The starting design is a nanobody modelled against a JAB1/MPN/MOV34 metalloenzyme domain-containing protein from Cyanobacteriota. Every structure and outcome here comes from a calculation, and none has been measured in an experiment.

Target: MLYLTSPHLAMLRHHAAQTYPEECCGLLLGTLGGDRKQCHEILPTANAWVPPEEGDRTAALGLDPGYPGPTPNHRNPSRRDRFAIDPRDLLQAQRDGRHRKLVIIGIYHSHPDHPAQPSERDRVAAWPHYSYLILSVSQGNTVDYRSWSLNDRHQFQSEAVIVTPDQGHGL

Starting design: QVQLQESGGGLVEAGGSLRLSCLGSGLVEFLRVMGWFRQAPGKEREFVASIRLDSGTTNYADSVKGRFTISRDNAKNTVYLQMSSLKPEDTAVYYCAGLVPFTVEVWGQGTQVTVSS

Predicted starting complex, target first:
């Protein structure tokens, strides 16, 4: 189960809206306990995706060609339907988390004008223990969000998202 | 950051054997798949072999099946390509590549393999 606060969800919606019509992305930092993933911090990252080198368009997909999935269609790919996280942002998040006893528990990204369902590219790349939170954004507004995790057959299954109030100070 | 360094290239006679190594450093715990590509002069880079670091599942290009074996030593952050029954057409620069989920690919600088007739 993935636990977010209402302020966390607001940050996610804001990032997705600001990045529309491109995909936004970032990291979820938090703690693990049993089947519970508690998000403590949303870490937005720039979408670092670039077109593959000329002539090497499928090189990254070639690293795992035995996994069942569609051959990439020849479309004009862009950050509207692709994302990547810069490895330096990943390293920085890991370092910052260590000082605060937090770990990376998942990755989020947005689907501009598409459902909050993972792609075959997402499945091939996914780690078994991470939450994959997807926000569906229509005309700059988040209209759905879903979390996904891999089962023991390396297929995505729906993961429950629990949104709690901010536990801030005092009333 | 992730860095990949190849070693073990060289000159070998046809029918001979060679073992390439790829050492990962930096964010190696995030590497999911490692593998080998090769590029002969004037040709496109082509897939050779890959291994999933979480399961050990391997994949091979048809041109190398039965002759090449990819393996891993996770304790040393190293992936190996054992090449046997080498042919002149295996002559290329061999590149190690790695995939960190949801990031860009990382590449080594390459190591030359030359198979003499």
């Amino acid at each position: 189960m993935l636990y977010l606060t209402s302020p966390h969800l607001a940050m996610l919606r804001h990032h997705a809206a600001q990045t529309y019509p491109e995909e936004c992305c970032g990291l979820l930092l938090g703690t693990l306990g049993g089947d519970r993933k508690q998000c403590h911090e949303i870490l937005p990252t720039a979408n670092a995706w670039v077109p593959p080198e000329e002539g090497d368009r499928t090189a990254a997909l070639g690293l795992d060609p035995g996994y069942p999935g569609p051959t990439p269609n020849h479309r004009n790919p862009s950050r509207r339907d692709r994302f990547a996280i810069d490895p330096r942002d990943l390293l920085q998040a890991q370092r910052d988390g260590r000082h605060r006893k937090l770990v990376i528990i998942g990755i989020y990204h947005s689907h501009p004008d598409h459902p909050a369902q993972p792609s075959e590219r997402d499945r091939v790349a996914a780690w078994p223990h991470y939450s994959y939170l997807i926000l569906s954004v229509s005309q700059g507004n988040t209209v759905d969000y879903r979390s996904w995790s891999l089962n023991d057959r390396h297929q995505f299954q729906s993961e429950a998202v629990i949104v709690t109030p901010d536990q801030g100070h005092g009333l | 950051q992730v860095q990949l360094q190849e070693s073990g290239g060289g000159l070998v006679e046809a029918g001979g054997s060679l073992r390439l190594s790829c050492l990962g450093s930096g964010l190696v715990e995030f590497l999911r798949v490692m593998g080998w590509f090769r590029q002969a002069p004037g040709k496109e880079r082509e897939f050779v072999a890959s291994i999933r670091l979480d399961s050990g599942t391997t994949n091979y290009a048809d041109s190398v099946k039965g002759r090449f074996t990819i393996s891993r030593d996770n304790a040393k952050n190293t992936v190996y390509l054992q090449m046997s029954s080498l042919k002149p057409e295996d002559t290329a620069v061999y590149y190690c590549a790695g995939l960190v989920p949801f990031t860009v690919e990382v590449w080594g600088q390459g190591t030359q393999v030359t198979v003499s007739s």

Residues are numbered sequentially along each chain, not by an antibody scheme. In the binder's CDR3, F102 sits among target residues that include F83, I107, A125 and Y132, and pairs its backbone with that of target I85. In CDR1, L27 and F30 lie along the target helix carrying P87, L90, L91 and Q94, while R32 reaches target W127. Binder F37, S50, N59 and W107 meet the target stretch from A59 to P65.

Each variant adds substitutions to the best binder so far, called the reference, and is compared with it.

## Variant 1: E29Q and V104N

E29Q with V104N leaves predicted affinity about the same, so the reference stands. Binder N104 trades packing on target P87 for hydrogen bonds to the backbone of target A48 and V50. Meanwhile Q29 gives up a hydrogen bond to target Q94, and binder R52 loses its salt bridge to target D64. Gains and losses may cancel.

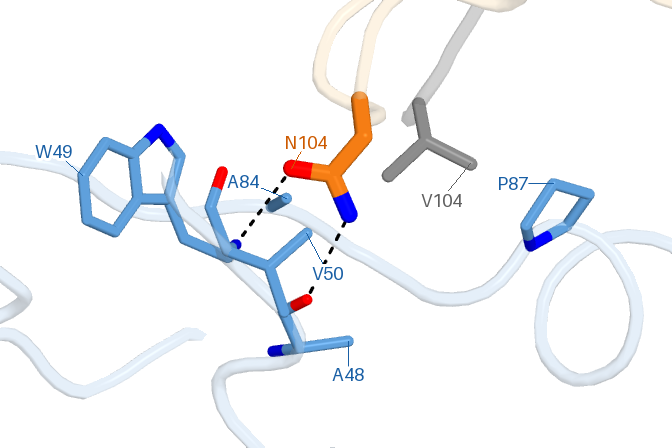
V104N, with the old side chain in gray, the new in orange and target residues, including A48, V50 and P87, in blue. The close-ups each come from a single predicted structure, whose polar contacts are dashed; only those that persist from model to model count as bonds in the text.

## Variant 2: E29T and F102W

The pair E29T and F102W is disfavored by the calculation and is dropped. In the reference, E29 bonds to target Q94 and F102 fills a largely hydrophobic pocket. The variant cannot be placed reliably, so its contacts are unknown. Tryptophan may be too bulky, though E29T could contribute.

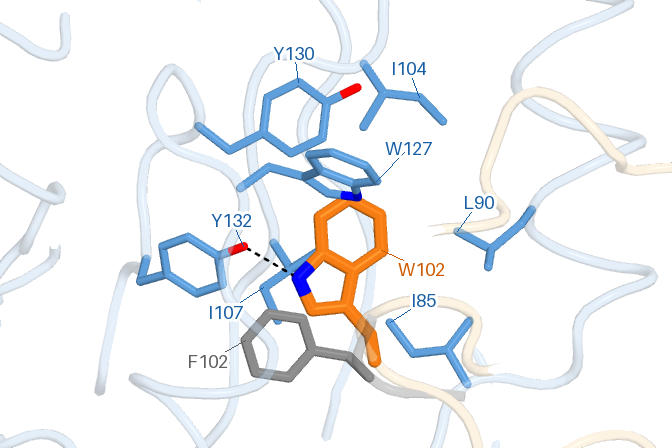
F102W, shown with target I85, L90, I107, W127 and Y132.

## Variant 3: F30M and F102V

With F30M and F102V, predicted affinity decreases, and neither is kept. Two aromatic rings go at once, one from against target L90 and Q94, the other from the pocket. No dependable binding geometry emerges. Valine plausibly leaves the pocket underfilled, but the two effects cannot be separated.

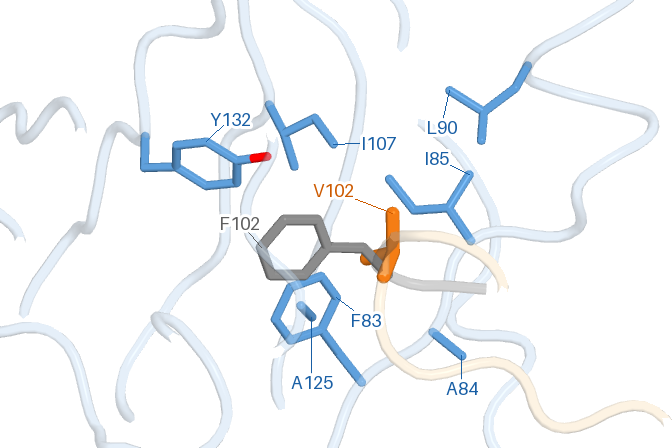
F102V, shown with target F83, I85, I107 and Y132.

## Variant 4: L27F and S50K

L27F and S50K make little difference to the modelled interface, and the reference stays. F27 covers target P87 and L91, as leucine does. K50 still rests against target L63, but its hydrogen bond moves from that residue's backbone to the backbone of target D64, which loses its salt bridge with binder R52. Contacts seem mostly to be exchanged.

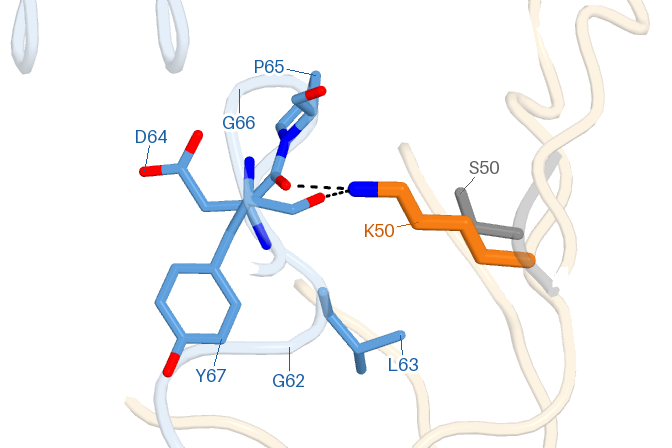
S50K beside the target loop from G62 to Y67.

## Variant 5: P101M and V104Q

Combining P101M and V104Q improves the modelled interface and gives a new reference. Where proline touches target A125 and W127, the longer M101 reaches W127 and Y130, and methionine's flexible, sulfur-containing chain suits such aromatic neighbors. Q104 leaves target P87 to lie against target W49 and V50, bonding to the latter's backbone.

The binder also shifts, bringing its F47 and L99 onto target L63 while losing hydrogen bonds to target Q94 and V124. Either substitution, or the repositioning, could supply the gain.

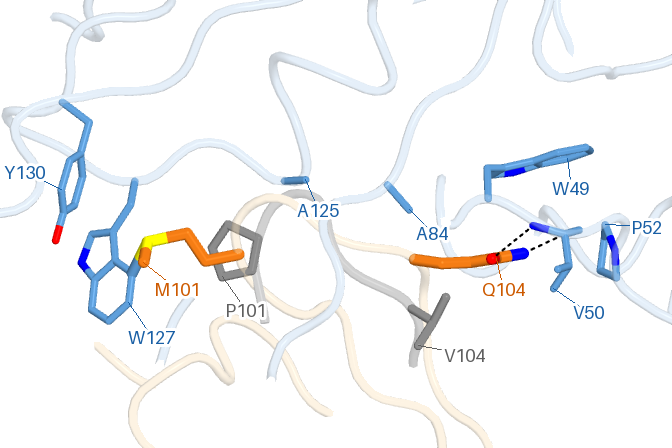
V104Q and P101M with target W49, V50, W127 and Y130.

## Variant 6: L27E and F102L

A binder carrying L27E and F102L is predicted to bind far more weakly and is set aside. In the reference, L27 touches target P87, and F102 now contacts target I85, L90, I107, Y130 and Y132. The variant has no trustworthy placement. Leucine may be a poor stand-in for a flat ring, and glutamate may bring an unwelcome charge to a nonpolar contact.

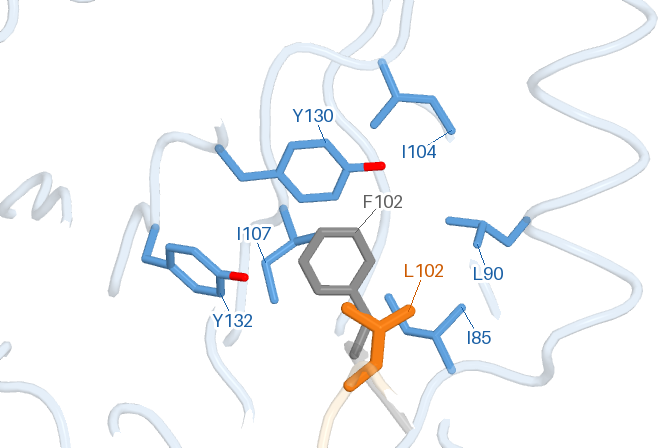
F102L, shown with target I85, L90, I107, Y130 and Y132.

## Variant 7: F30K, S50M and E105Q

F30K, S50M and E105Q together are expected to hurt greatly, so none is retained. They remove the ring against target L90 and Q94, the hydroxyl suited to bonding with the backbone of target L63, and the charge that now pairs with target R121. The calculation finds no convincing arrangement, and any of these losses could matter.

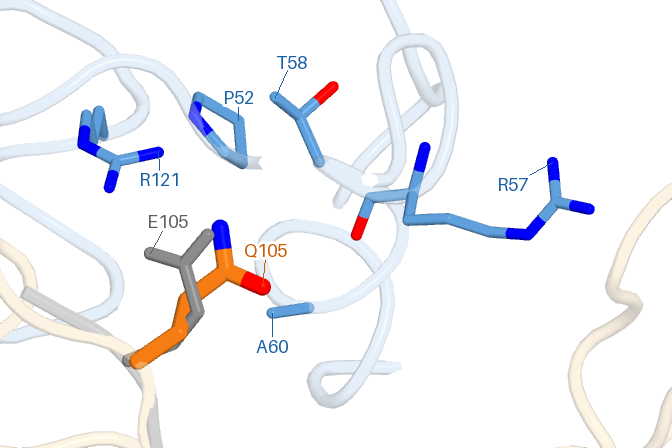
E105Q, laid onto the earlier design's pose, with target A60 and R121.

## Variant 8: R32G and T103G

Predicted affinity increases with R32G and T103G, and both enter the reference. G32 only grazes target W127, against which arginine packs. At binder position 103, a hydrogen bond to the backbone of target I85 gives way to one from the glycine backbone to target R121. Binder F47 gains target P65, and Q104 moves its packing from target W49 and V50 to A84. Glycine permits backbone angles that other residues resist, which may let CDR3 settle more comfortably, but neither substitution is tested alone.

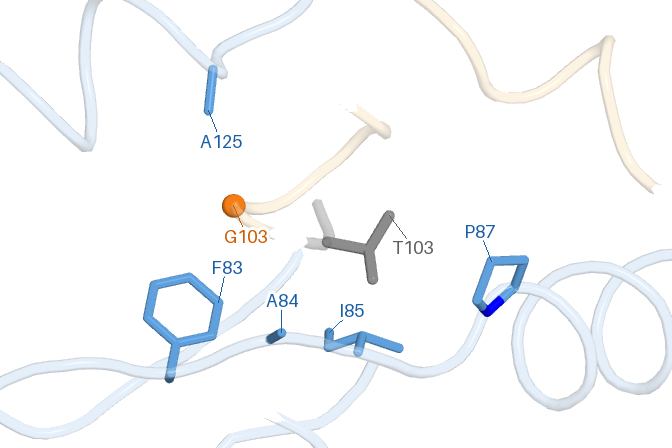
T103G near target F83, A84, I85 and P87.

## Variant 9: L27F and G35R

L27F paired with G35R is roughly neutral in the calculation and is not adopted. F27 again reproduces leucine's contacts, here target P87 and R88, suggesting that a ring adds little. Despite its length, R35 merely brushes target L63 and D64, much as glycine brushes L63. Binder Q104 regains target W49, while S50 loses its hydrogen bond.

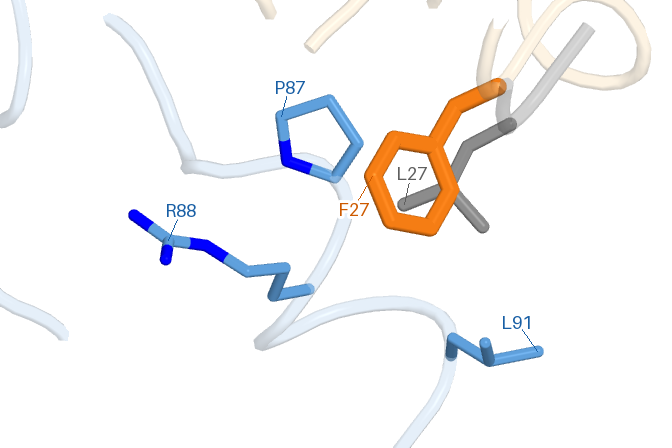
L27F beside target P87, R88 and L91.

## Variant 10: D54P and L99G

With D54P and L99G the modelled interface deteriorates sharply, leaving the reference in place. P54 gains packing on target P128, but G99 surrenders leucine's packing on target L63, V124 and A125. The bond from binder G103 to target R121 also disappears. A gap at position 99 is a plausible cause, although proline could also strain CDR2.

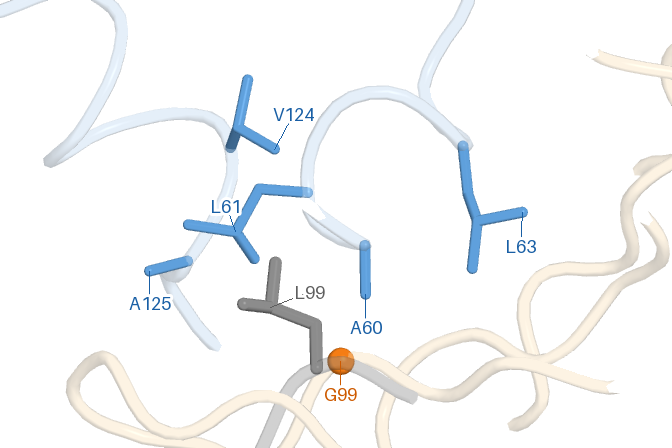
L99G with target L61, L63, V124 and A125.

## Variant 11: G32R and N59S

G32R and N59S lower predicted affinity and are not carried forward. The restored arginine bonds to the backbone of target A126, S59 keeps asparagine's contact with target P65, and binder R52 regains its salt bridge to target D64. However, M101 loses target Y130 and G103 loses target R121. The added polar contacts may not repay a disturbance of CDR3.

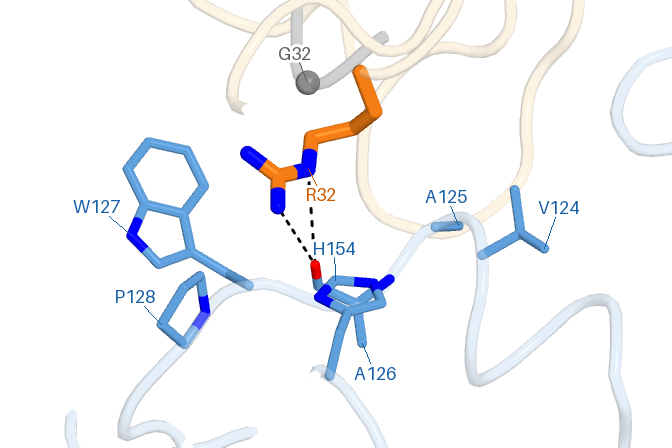
G32R near target A125, A126 and W127.

## Variant 12: F30Y and L99Y

F30Y with L99Y is expected to hurt, and the reference holds. Y30 adds a hydrogen bond to target Q94 but loses packing on target L91. Y99 retains leucine's partners, target L63, V124 and A125, while binder R52 loses its bond to the V124 backbone. These contacts do not clearly explain the result; crowding or the cost of burying a hydroxyl is possible.

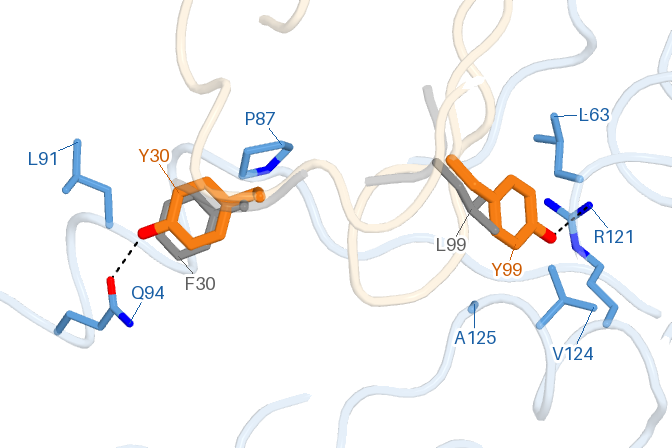
F30Y and L99Y with target L63, L91, Q94 and V124.

## Variant 13: E29Q and E105D

The combination of E29Q and E105D is favored by the calculation and becomes the reference. Q29, like the glutamate before it, hardly reaches target L91 and W127. The shorter D105 gives up packing on target A59 and A60 and the salt bridge to target R121. With only losses elsewhere too, the contacts do not account for this improvement.

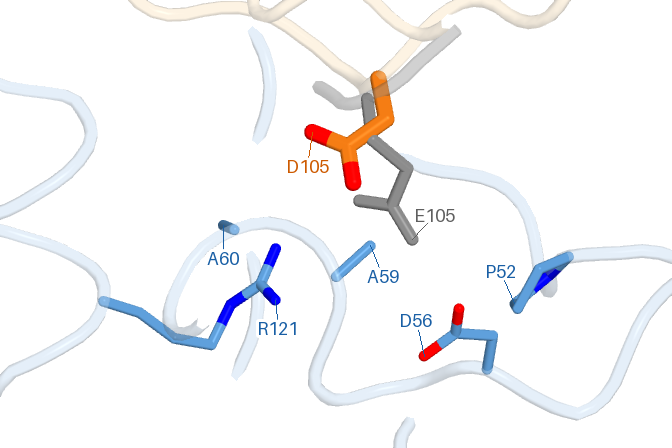
E105D with target A59, A60 and R121.

## Variant 14: G32R, S50I and L99Q

Given G32R, S50I and L99Q, the binder is predicted to bind more tightly, and all three are kept. R32 lies against target W127, joined by binder R52, which loses hydrogen bonds to target V124 and H154. I50 exchanges serine's contacts with target L63 for nonpolar packing on target P65. Q99 leaves target L63, V124 and A125 for L61.

Arginine's flat, charged end suits a tryptophan ring, which may help here. Yet G32R also appears in the disfavored variant 11, so its value may depend on the accompanying substitutions.

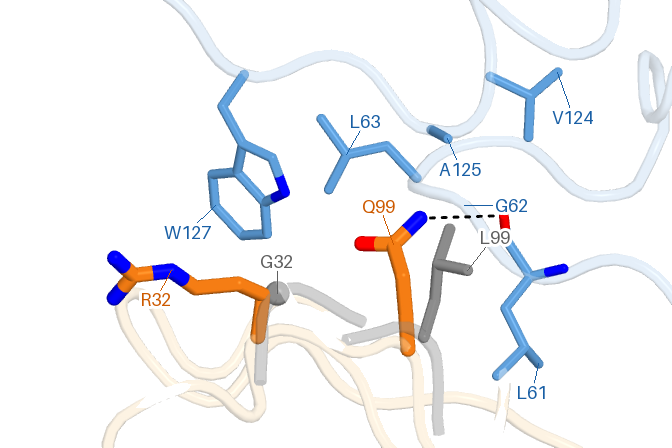
L99Q and G32R with target L61, L63, V124 and W127.

## Variant 15: F30N, Q99F and F102V

F30N, Q99F and F102V bring a large decrease in predicted affinity and are discarded. They replace the ring on the target helix, the glutamine against target L61 and the ring in the pocket. Where this variant would sit is uncertain. Losing both phenylalanines is a likely cause, as in variant 3, though Q99F may add to it.

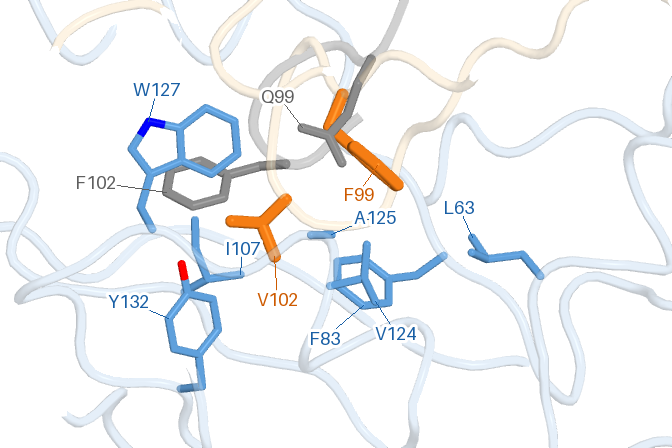
F102V and Q99F, shown with target L63, F83, I107 and Y132.

## What the predictions favor

The best design is variant 14, whose modelled interface is confidently placed and far better than the starting one. It carries E29Q, S50I, L99Q, P101M, T103G, V104Q and E105D.

Final design: QVQLQESGGGLVEAGGSLRLSCLGSGLVQFLRVMGWFRQAPGKEREFVAIIRLDSGTTNYADSVKGRFTISRDNAKNTVYLQMSSLKPEDTAVYYCAGQVMFGQDVWGQGTQVTVSS

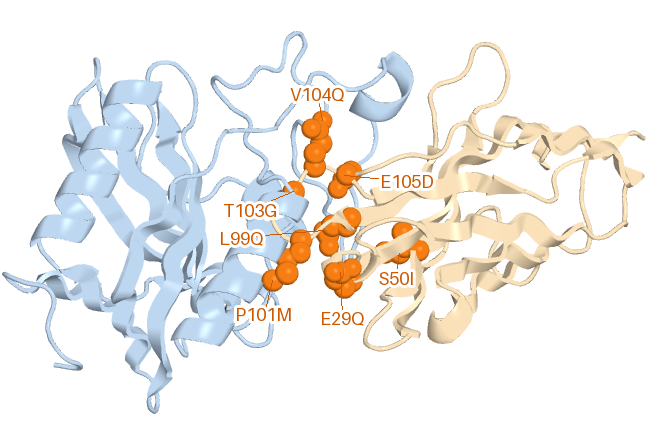
The final complex, with the target pale blue, the binder pale orange and side chains that differ from the start as orange spheres.

The predictions favor two phenylalanine anchors on the binder. F102 fills the pocket of target I85, L90, I107, Y130 and Y132, and F30 covers target P87, L90, L91 and Q94. Every variant replacing either is disfavored, although each also carries other substitutions.

Around these anchors, the favored combination has methionine at 101 against target L90 and Y130, glycine at 103, and glutamine at 104 bonding to the backbone of target V50. Binder R32 and R52 meet target W127. Binder F37, A97, Q99 and D105 gather around target L61, while F47, I50 and N59 cover target P65, and R45 pairs with target D56. Either leucine or phenylalanine appears acceptable at binder position 27.

The calculations argue against resizing either anchor or making position 30 polar and, more tentatively, against glycine or an aromatic ring at 99. They favor preserving close packing on this target's nonpolar patches, since an extra hydrogen bond or salt bridge does not reliably raise predicted affinity.